# Side-chain changes in a minibinder against a Pseudomonas YbjN domain protein

This site on a YbjN domain-containing protein from Pseudomonas poses a mixed chemical problem. Its strands and loops present charged, polar and nonpolar groups together, and a binder must cover the nonpolar surface while compensating any polar group it shields from water.

Target sequence: MSGKPESFSFISKDWGVSVRDGVADGIYSLGYGSCHVQIVFEAGGRTEFLDSLPWRFVLPVNEIPNIRQGGFLAHLYDSNSEQDFNANAFIDPETKMLSFQVNGKLVSSDYPFKWSSGCFLEVNFSYMTS

Starting binder, 92 residues: SEIPLEEFIKEMYEEAYEVVKEETNLSEDEIKDTVEDEINVFKSGIYGVIMSKNSDGYVGFKLYENGEQRPISHEEAMKIFIENLKEYLAKQ

Structure prediction before any mutation:
């Protein structure tokens, strides 16, 4: 770990979630040829889920190799069922955005569960930069 | 440009409160909730603005767009906040 952690926004205007009273925190630090990222989203009572499209998060550094990077472990929690899920987080080199899969299907506002107050996503990973 | 965090938060609250009061029929308590939520939504970065606080309590702003970050003034950050608040209210 060589860089001091800095804040960044992982959210794009096309993300179909409005956080309202929830949590949406991103931090990153730069290494030599790499970027370390931590993201936390937690739904609050007034958080709004506006569509069912797959979630895609932006990354702090877009200069990346033209290959898919994945196998990053994300933790999802469904507060309604009190169940934990492991998701494969990955970066599409064409869009340069981070996506999440559970059982081969992309995470969205209604998959792998219907998101509501107290549900959260957290991921901590490093990816290669150019 | 940098501004004390407390000063910027106070300015956001005051400006947003007047906008919500003028543009809605919400009760005083509902206005306060809406303003607090919109401040939190802005701080989340969904509107593309990243706030960074240093050890002296000052905050700087960067605009994140298409994978690039560039510095912006607190005045530009406030403009983005209010514009998006008005868009949100127009949809309610």
């Amino acid at each position: 770990m060589s860089g001091k952690p800095e804040s960044f926004s992982f959210i794009s205007k096309d993300w179909g979630v409005s956080v309202r009273d929830g949590v949406a925190d991103g931090i990153y630090s730069l290494g030599y040829g790499s970027c370390h990222v931590q993201i936390v989203f937690e739904a609050g009572g007034r958080t709004e889920f506006l569509d069912s499209l797959p979630w895609r998060f932006v990354l702090p550094v877009n200069e990346i190799p033209n290959i898919r990077q994945g196998g990053f472990l994300a933790h999802l929690y469904d507060s309604n069922s009190e169940q934990d899920f492991n998701a494969n987080a990955f970066i599409d080199p064409e869009t340069k955005m981070l996506s999440f899969q559970v059982n081969g299907k992309l995470v969205s506002s209604d998959y792998p569960f219907k998101w509501s107050s107290g549900c959260f996503l957290e991921v901590n990973f490093s990816y290669m930069t150019s | 440009s940098e501004i004390p965090l407390e000063e910027f938060i106070k300015e956001m609250y005051e400006e947003a409160y007047e906008v919500v009061k003028e543009e809605t029929n919400l009760s005083e308590d509902e206005i306060k909730d809406t303003v607090e939520d919109e401040i939190n939504v802005f701080k989340s970065g969904i509107y593309g603005v990243i706030m960074s606080k240093n050890s002296d309590g000052y905050v700087g702003f960067k605009l994140y767009e298409n994978g690039e970050q560039r510095p912006i003034s607190h005045e530009e950050a406030m403009k983005i906040f209010i514009e998006n608040l008005k868009e949100y209210l127009a949809k309610q």

Every structure and binding effect described here is predicted by computation, not measured. Each variant is built on and compared with the baseline, the best design up to that point.

## 1. G45L

G45L is expected to give a weaker binder. In the baseline, the backbone of this loop glycine hydrogen-bonds to target Ser9; with leucine, the complex cannot be modelled reliably. The loop may need glycine's small size or flexibility.

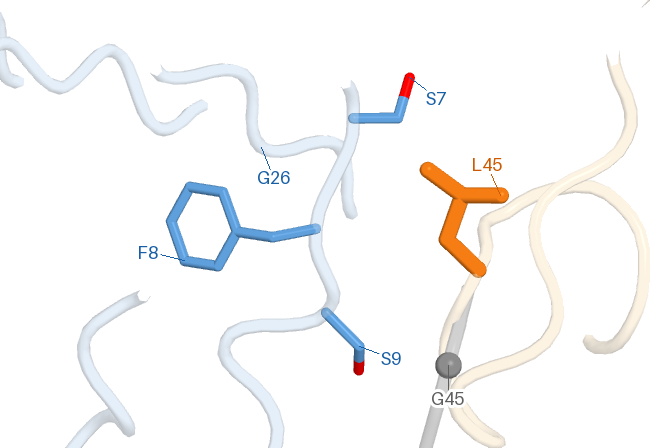
G45L near target Ser7, Phe8 and Ser9, with the old side chain in gray, the new in orange and target residues in blue. Only one of the repeated predictions is pictured each time, with dashes for its possible hydrogen bonds; a bond that most other predictions lack is treated as absent in the text.

## 2. N40W

With N40W, in helix 2, the expectation is a weaker binder. Asn40 hydrogen-bonds to the backbone of target Arg20 and Gly22 and rests against Arg20. The variant has no dependable pose, plausibly because a bulky indole cannot reproduce the amide's bonds.

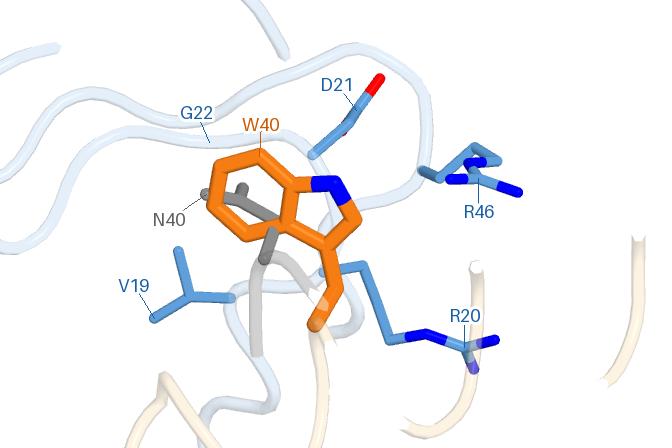
N40W beside target Val19, Arg20, Asp21 and Gly22.

## 3. D37W

The D37W variant is expected to bind more weakly. Asp37, in helix 2, forms salt bridges with target Arg20 and Arg46. Tryptophan removes the charge that pairs with both, and the binder's placement becomes uncertain.

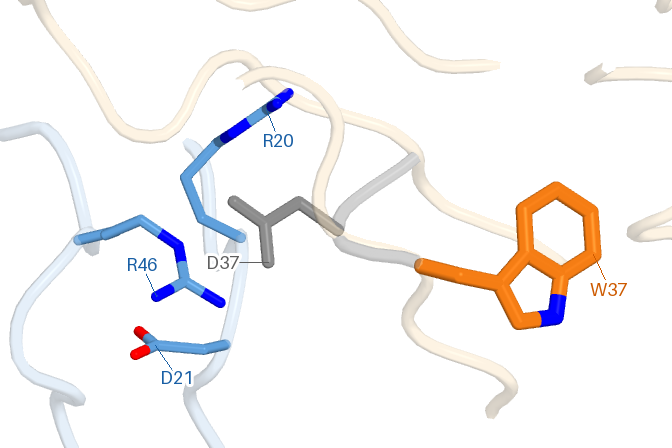
D37W laid onto the earlier design's pose, with target Arg20, Asp21 and Arg46.

## 4. D33E

D33E is expected to make a stronger binder and enters the baseline. Asp33, in helix 2, only grazes target Arg46, whereas glutamate lies against it and forms a salt bridge, probably thanks to its extra methylene. The pose shifts, adding contact between binder Asn40 and target Val19, and backbone hydrogen bonds from binder Lys43 and Ser44 to target Ser9 and Ile11, respectively.

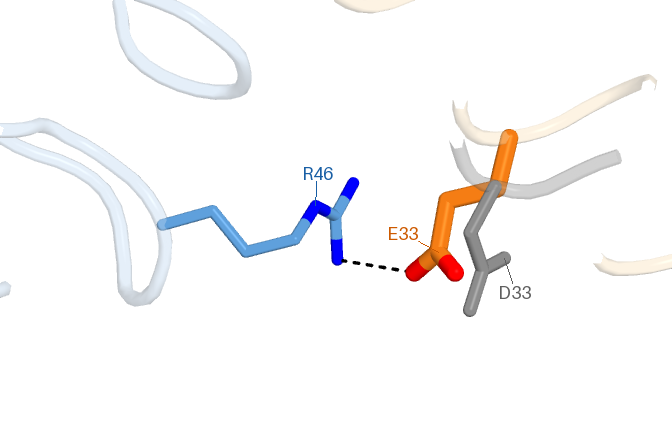
D33E beside target Arg46.

## 5. E38L

A weaker binder is expected from E38L. Glu38, in helix 2, forms a salt bridge with target Arg20, while leucine finds no lasting partner. As the pose shifts, binder Asn40 loses its packing against target Val19 and Arg20, and binder Lys43 its bond to target Ser9.

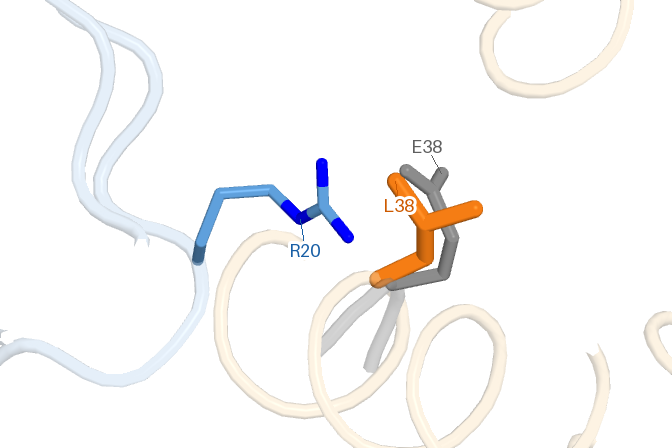
E38L beside target Arg20.

## 6. L5K, I46L and Y64L

Together, L5K, I46L and Y64L are expected to give a stronger binder, and all three are carried forward. Binder loop residue Ile46 only skims the target, but Leu46 settles against target Ile11, Val17 and Ser18. Binder Val41 also gains contact with Ser18.

Position 5, in helix 1, has no steady target contact before or after. Position 64, in strand 2, trades a glancing contact with target Met97 for others with Ser12 and Val58. The contacts point to Leu46, although this variant alone cannot assign credit.

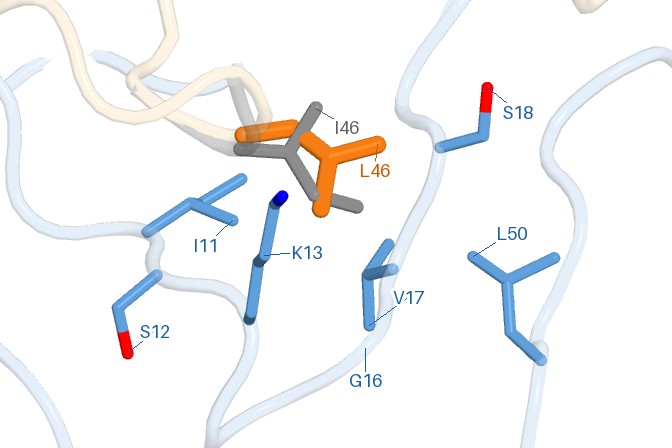
I46L among target Ile11, Val17, Ser18 and their neighbors.

## 7. S44D

S44D is expected to produce a far weaker binder. Ser44, in helix 2, sits against target Ile11, their backbones joined by a hydrogen bond. Aspartate yields no reliable complex, perhaps because its charge is costly to bury beside a nonpolar side chain.

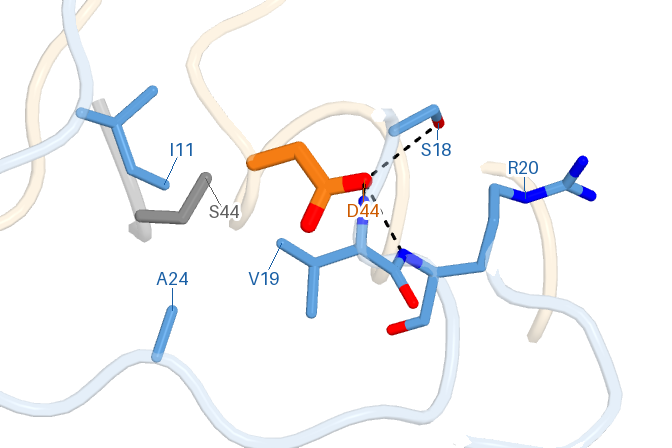
S44D near target Ile11, Val19 and Ala24.

## 8. S44V

For S44V, the prediction is much weaker binding. Valine touches target Ile11 and Ala24 and makes a backbone hydrogen bond to target Ser9, but loses serine's backbone bond with Ile11. A branched side chain may prevent the close approach that this bond needs.

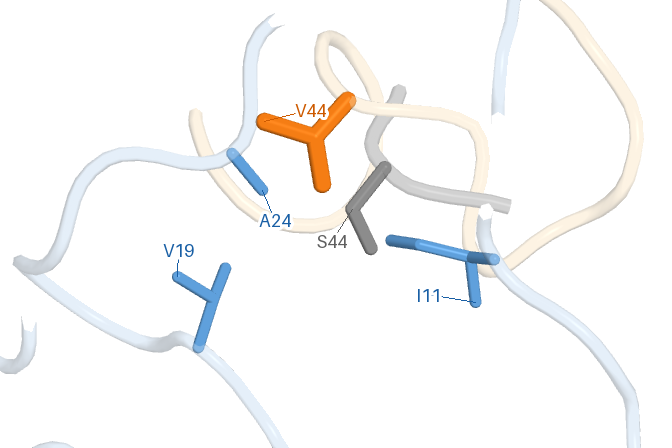
S44V with target Ile11, Val19 and Ala24.

## 9. L46I

Restoring isoleucine through L46I is expected to give a far weaker binder. Leu46 lies against target Ile11, Val17 and Ser18, whereas its isomer leaves the pose unresolved. With binder Lys5 and Leu64 still present, this isolates the importance of leucine in variant 6.

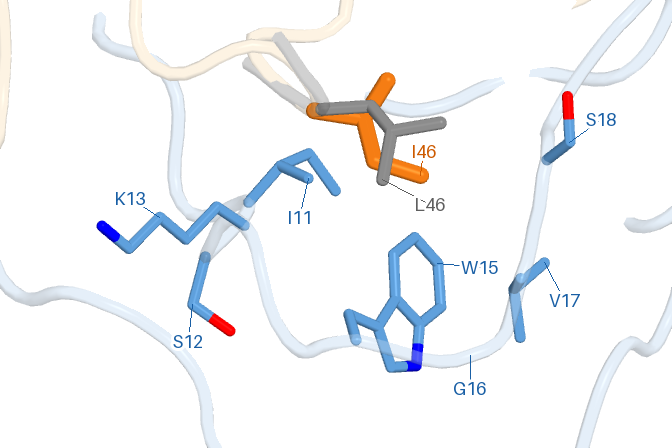
L46I near target Ile11, Trp15, Val17 and Ser18.

## 10. E38W

The E38W variant is expected to be a much weaker binder. Tryptophan cannot replace the salt bridge from Glu38 to target Arg20, and no convincing pose emerges. Taken with E38L, this suggests that the position needs charge more than nonpolar bulk.

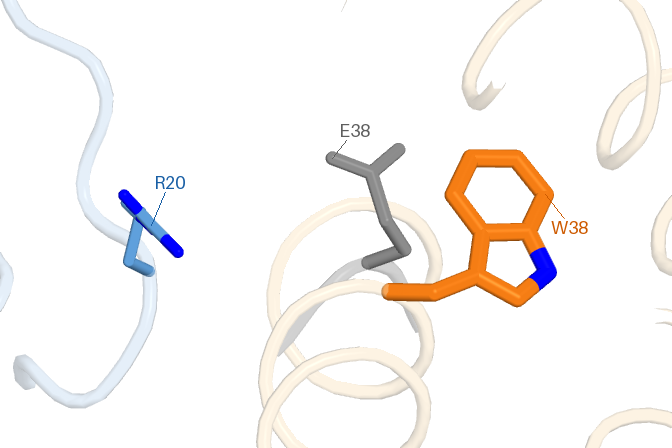
E38W beside target Arg20.

## 11. S44F

Far weaker binding is expected with S44F. Phenylalanine gives up serine's packing and backbone bond with target Ile11 and instead meets target Val23, Ala24 and Asp25. The binder shifts, apparently to accommodate the ring, and its Val41 and Leu46 both lose contact with target Ser18.

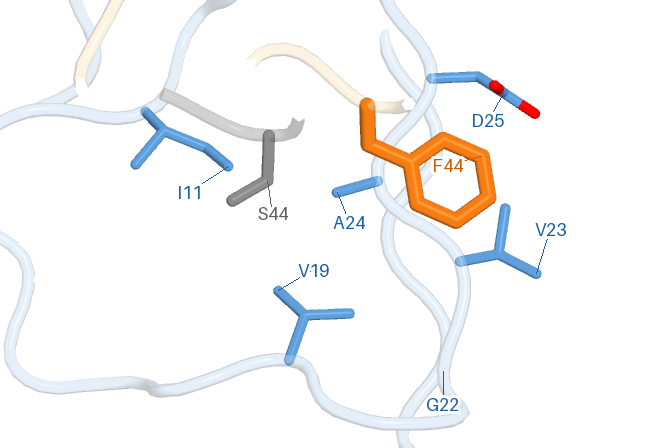
S44F with target Ile11, Val23, Ala24 and Asp25.

## 12. V41E

V41E, in helix 2, is expected to make a far weaker binder. Valine rests against target Ser18 and Arg20. Glutamate hydrogen-bonds to Ser18 and the target backbone at Val19 and Arg20, and forms a salt bridge with Arg20. However, the pose moves and binder Ser44 parts from target Ile11. That loss, with the cost of dehydrating a carboxylate, may outweigh the new bonds.

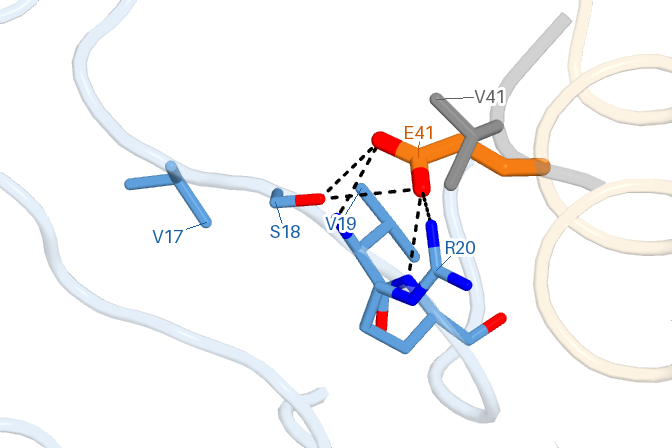
V41E beside target Ser18, Val19 and Arg20.

## 13. S52I

S52I is expected to yield a stronger binder and is kept. Ser52, in strand 1, scarcely reaches target Ser7, while isoleucine lies against target Tyr28. Nonpolar contact with the tyrosine and isoleucine's preference for strands could both contribute.

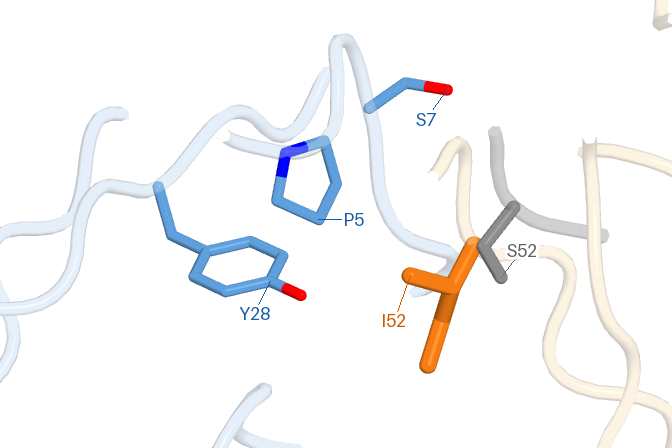
S52I with target Pro5, Ser7 and Tyr28.

## 14. V41D

With V41D, a weaker binder is expected. In place of valine's simple packing, aspartate hydrogen-bonds to target Ser18 and the backbone of Val19 and Arg20, and pairs with the Arg20 charge. Meanwhile, binder Leu46 loses contact with target Ile11. As with glutamate, the polar bonds seem not to repay the disturbance nearby.

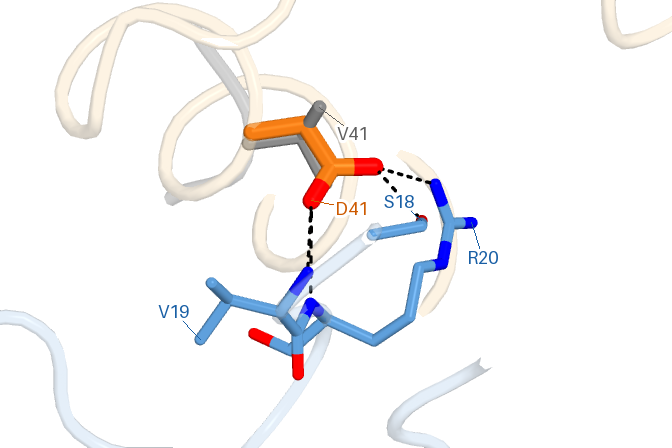
V41D beside target Ser18, Val19 and Arg20.

## 15. L46I with Ile52 present

On the updated baseline, L46I is again expected to give a far weaker binder. Isoleucine keeps leucine's contact with target Ile11 but loses Val17 and Ser18. Binder Ser44 also loses a backbone bond that this baseline makes with target Phe10. Leucine, branching farther from the main chain, probably fits this loop better.

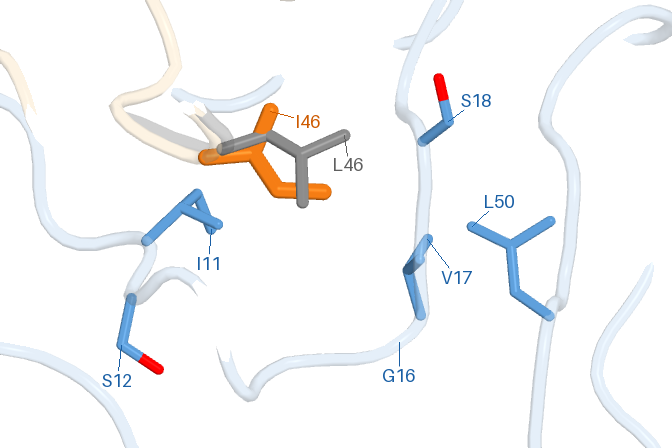
L46I among target Ile11, Gly16, Val17 and Ser18.

## 16. K53V

A stronger binder is expected from K53V, which joins the baseline. Valine gives up lysine's contact with target Glu6 but preserves the backbone pairing with target Ser7. Binder Asn54 and Ser55 regain contacts with target Glu6 and Lys4, respectively, that were lost in variant 6. Valine favors extended backbones and may steady the binder's strand 1.

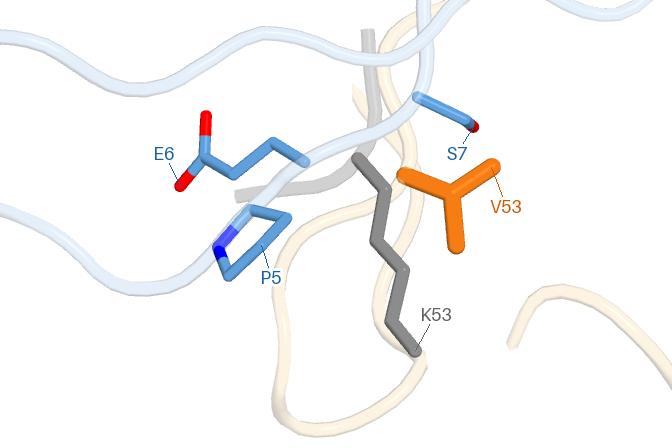
K53V alongside target Pro5, Glu6 and Ser7.

## 17. S44M

The S44M variant is expected to bind far more weakly. Ser44 bonds through its backbone to target Phe10 and Ile11; with methionine, no trustworthy pose is found. Charged, branched, aromatic and flexible replacements all fare poorly, suggesting that space here is limited.

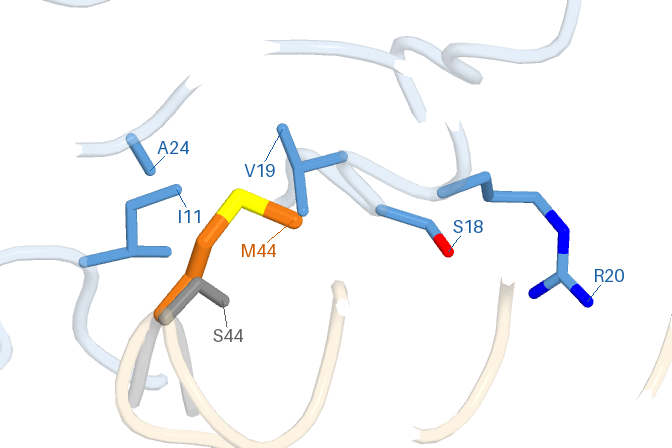
S44M laid onto the earlier design's pose, near target Ile11, Val19 and Ala24.

## 18. L46Q

L46Q is expected to give a weaker binder. Glutamine still touches target Ile11 and hydrogen-bonds to the backbone of target Trp15 and Val17, but lacks leucine's packing against Val17 and Ser18. The new bonds appear to be an inadequate substitute for that fit.

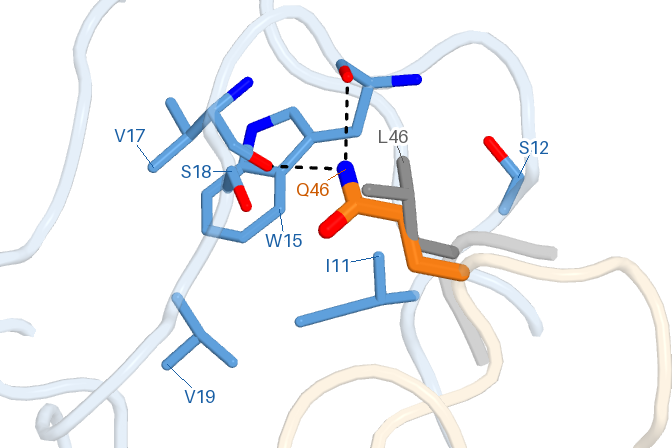
L46Q with target Ile11, Trp15, Val17 and Ser18.

## 19. D37L

For D37L, the expectation is a far weaker binder. Leucine touches target Arg20, Asp21 and Arg46 but cannot form aspartate's salt bridges, and binder Glu33 loses its packing against Arg46. As with D37W, the missing negative charge is the likely cause.

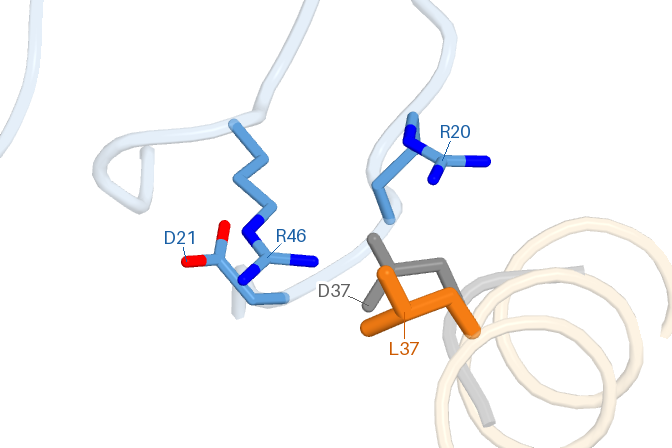
D37L with target Arg20, Asp21 and Arg46.

## What this target wants from a binder

The best design is variant 16, which carries L5K, D33E, I46L, S52I, K53V and Y64L. Its interface is modelled with confidence, and it is expected to be a far stronger binder than the start.

Final sequence: SEIPKEEFIKEMYEEAYEVVKEETNLSEDEIKETVEDEINVFKSGLYGVIMIVNSDGYVGFKLLENGEQRPISHEEAMKIFIENLKEYLAKQ

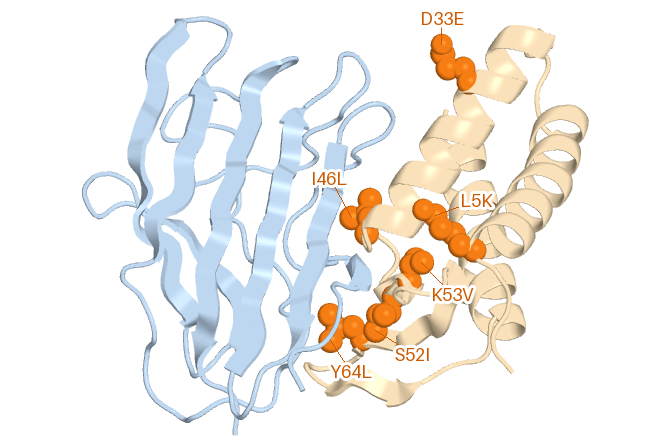
The final complex, with the target in pale blue, the binder in pale orange and side chains that differ from the start as orange spheres.

The predictions favor an acidic face on the binder's helix 2, with Glu33, Asp37 and Glu38 meeting target Arg20 and Arg46, and binder Asn40 bonding to the target's loop backbone. Nearby on the binder, they favor nonpolar Val41, small Ser44 and Gly45, and Leu46, which fits against target Ile11, Val17 and Ser18.

The binder's strand 1 pairs through the backbones of Met51 and Val53 with target Ser9 and Ser7. Branched nonpolar residues are preferred at binder positions 52 and 53, although the contact of Ile52 with target Tyr28 is not among the final model's main interactions.

The predictions disfavor replacing the acids at binder positions 37 and 38 with nonpolar residues, enlarging positions 40, 44 or 45, placing an acid at 41, and exchanging Leu46 for isoleucine or glutamine. Added hydrogen bonds do not improve predicted binding in these variants when they come at the expense of the fit around target Ile11 and Ser18.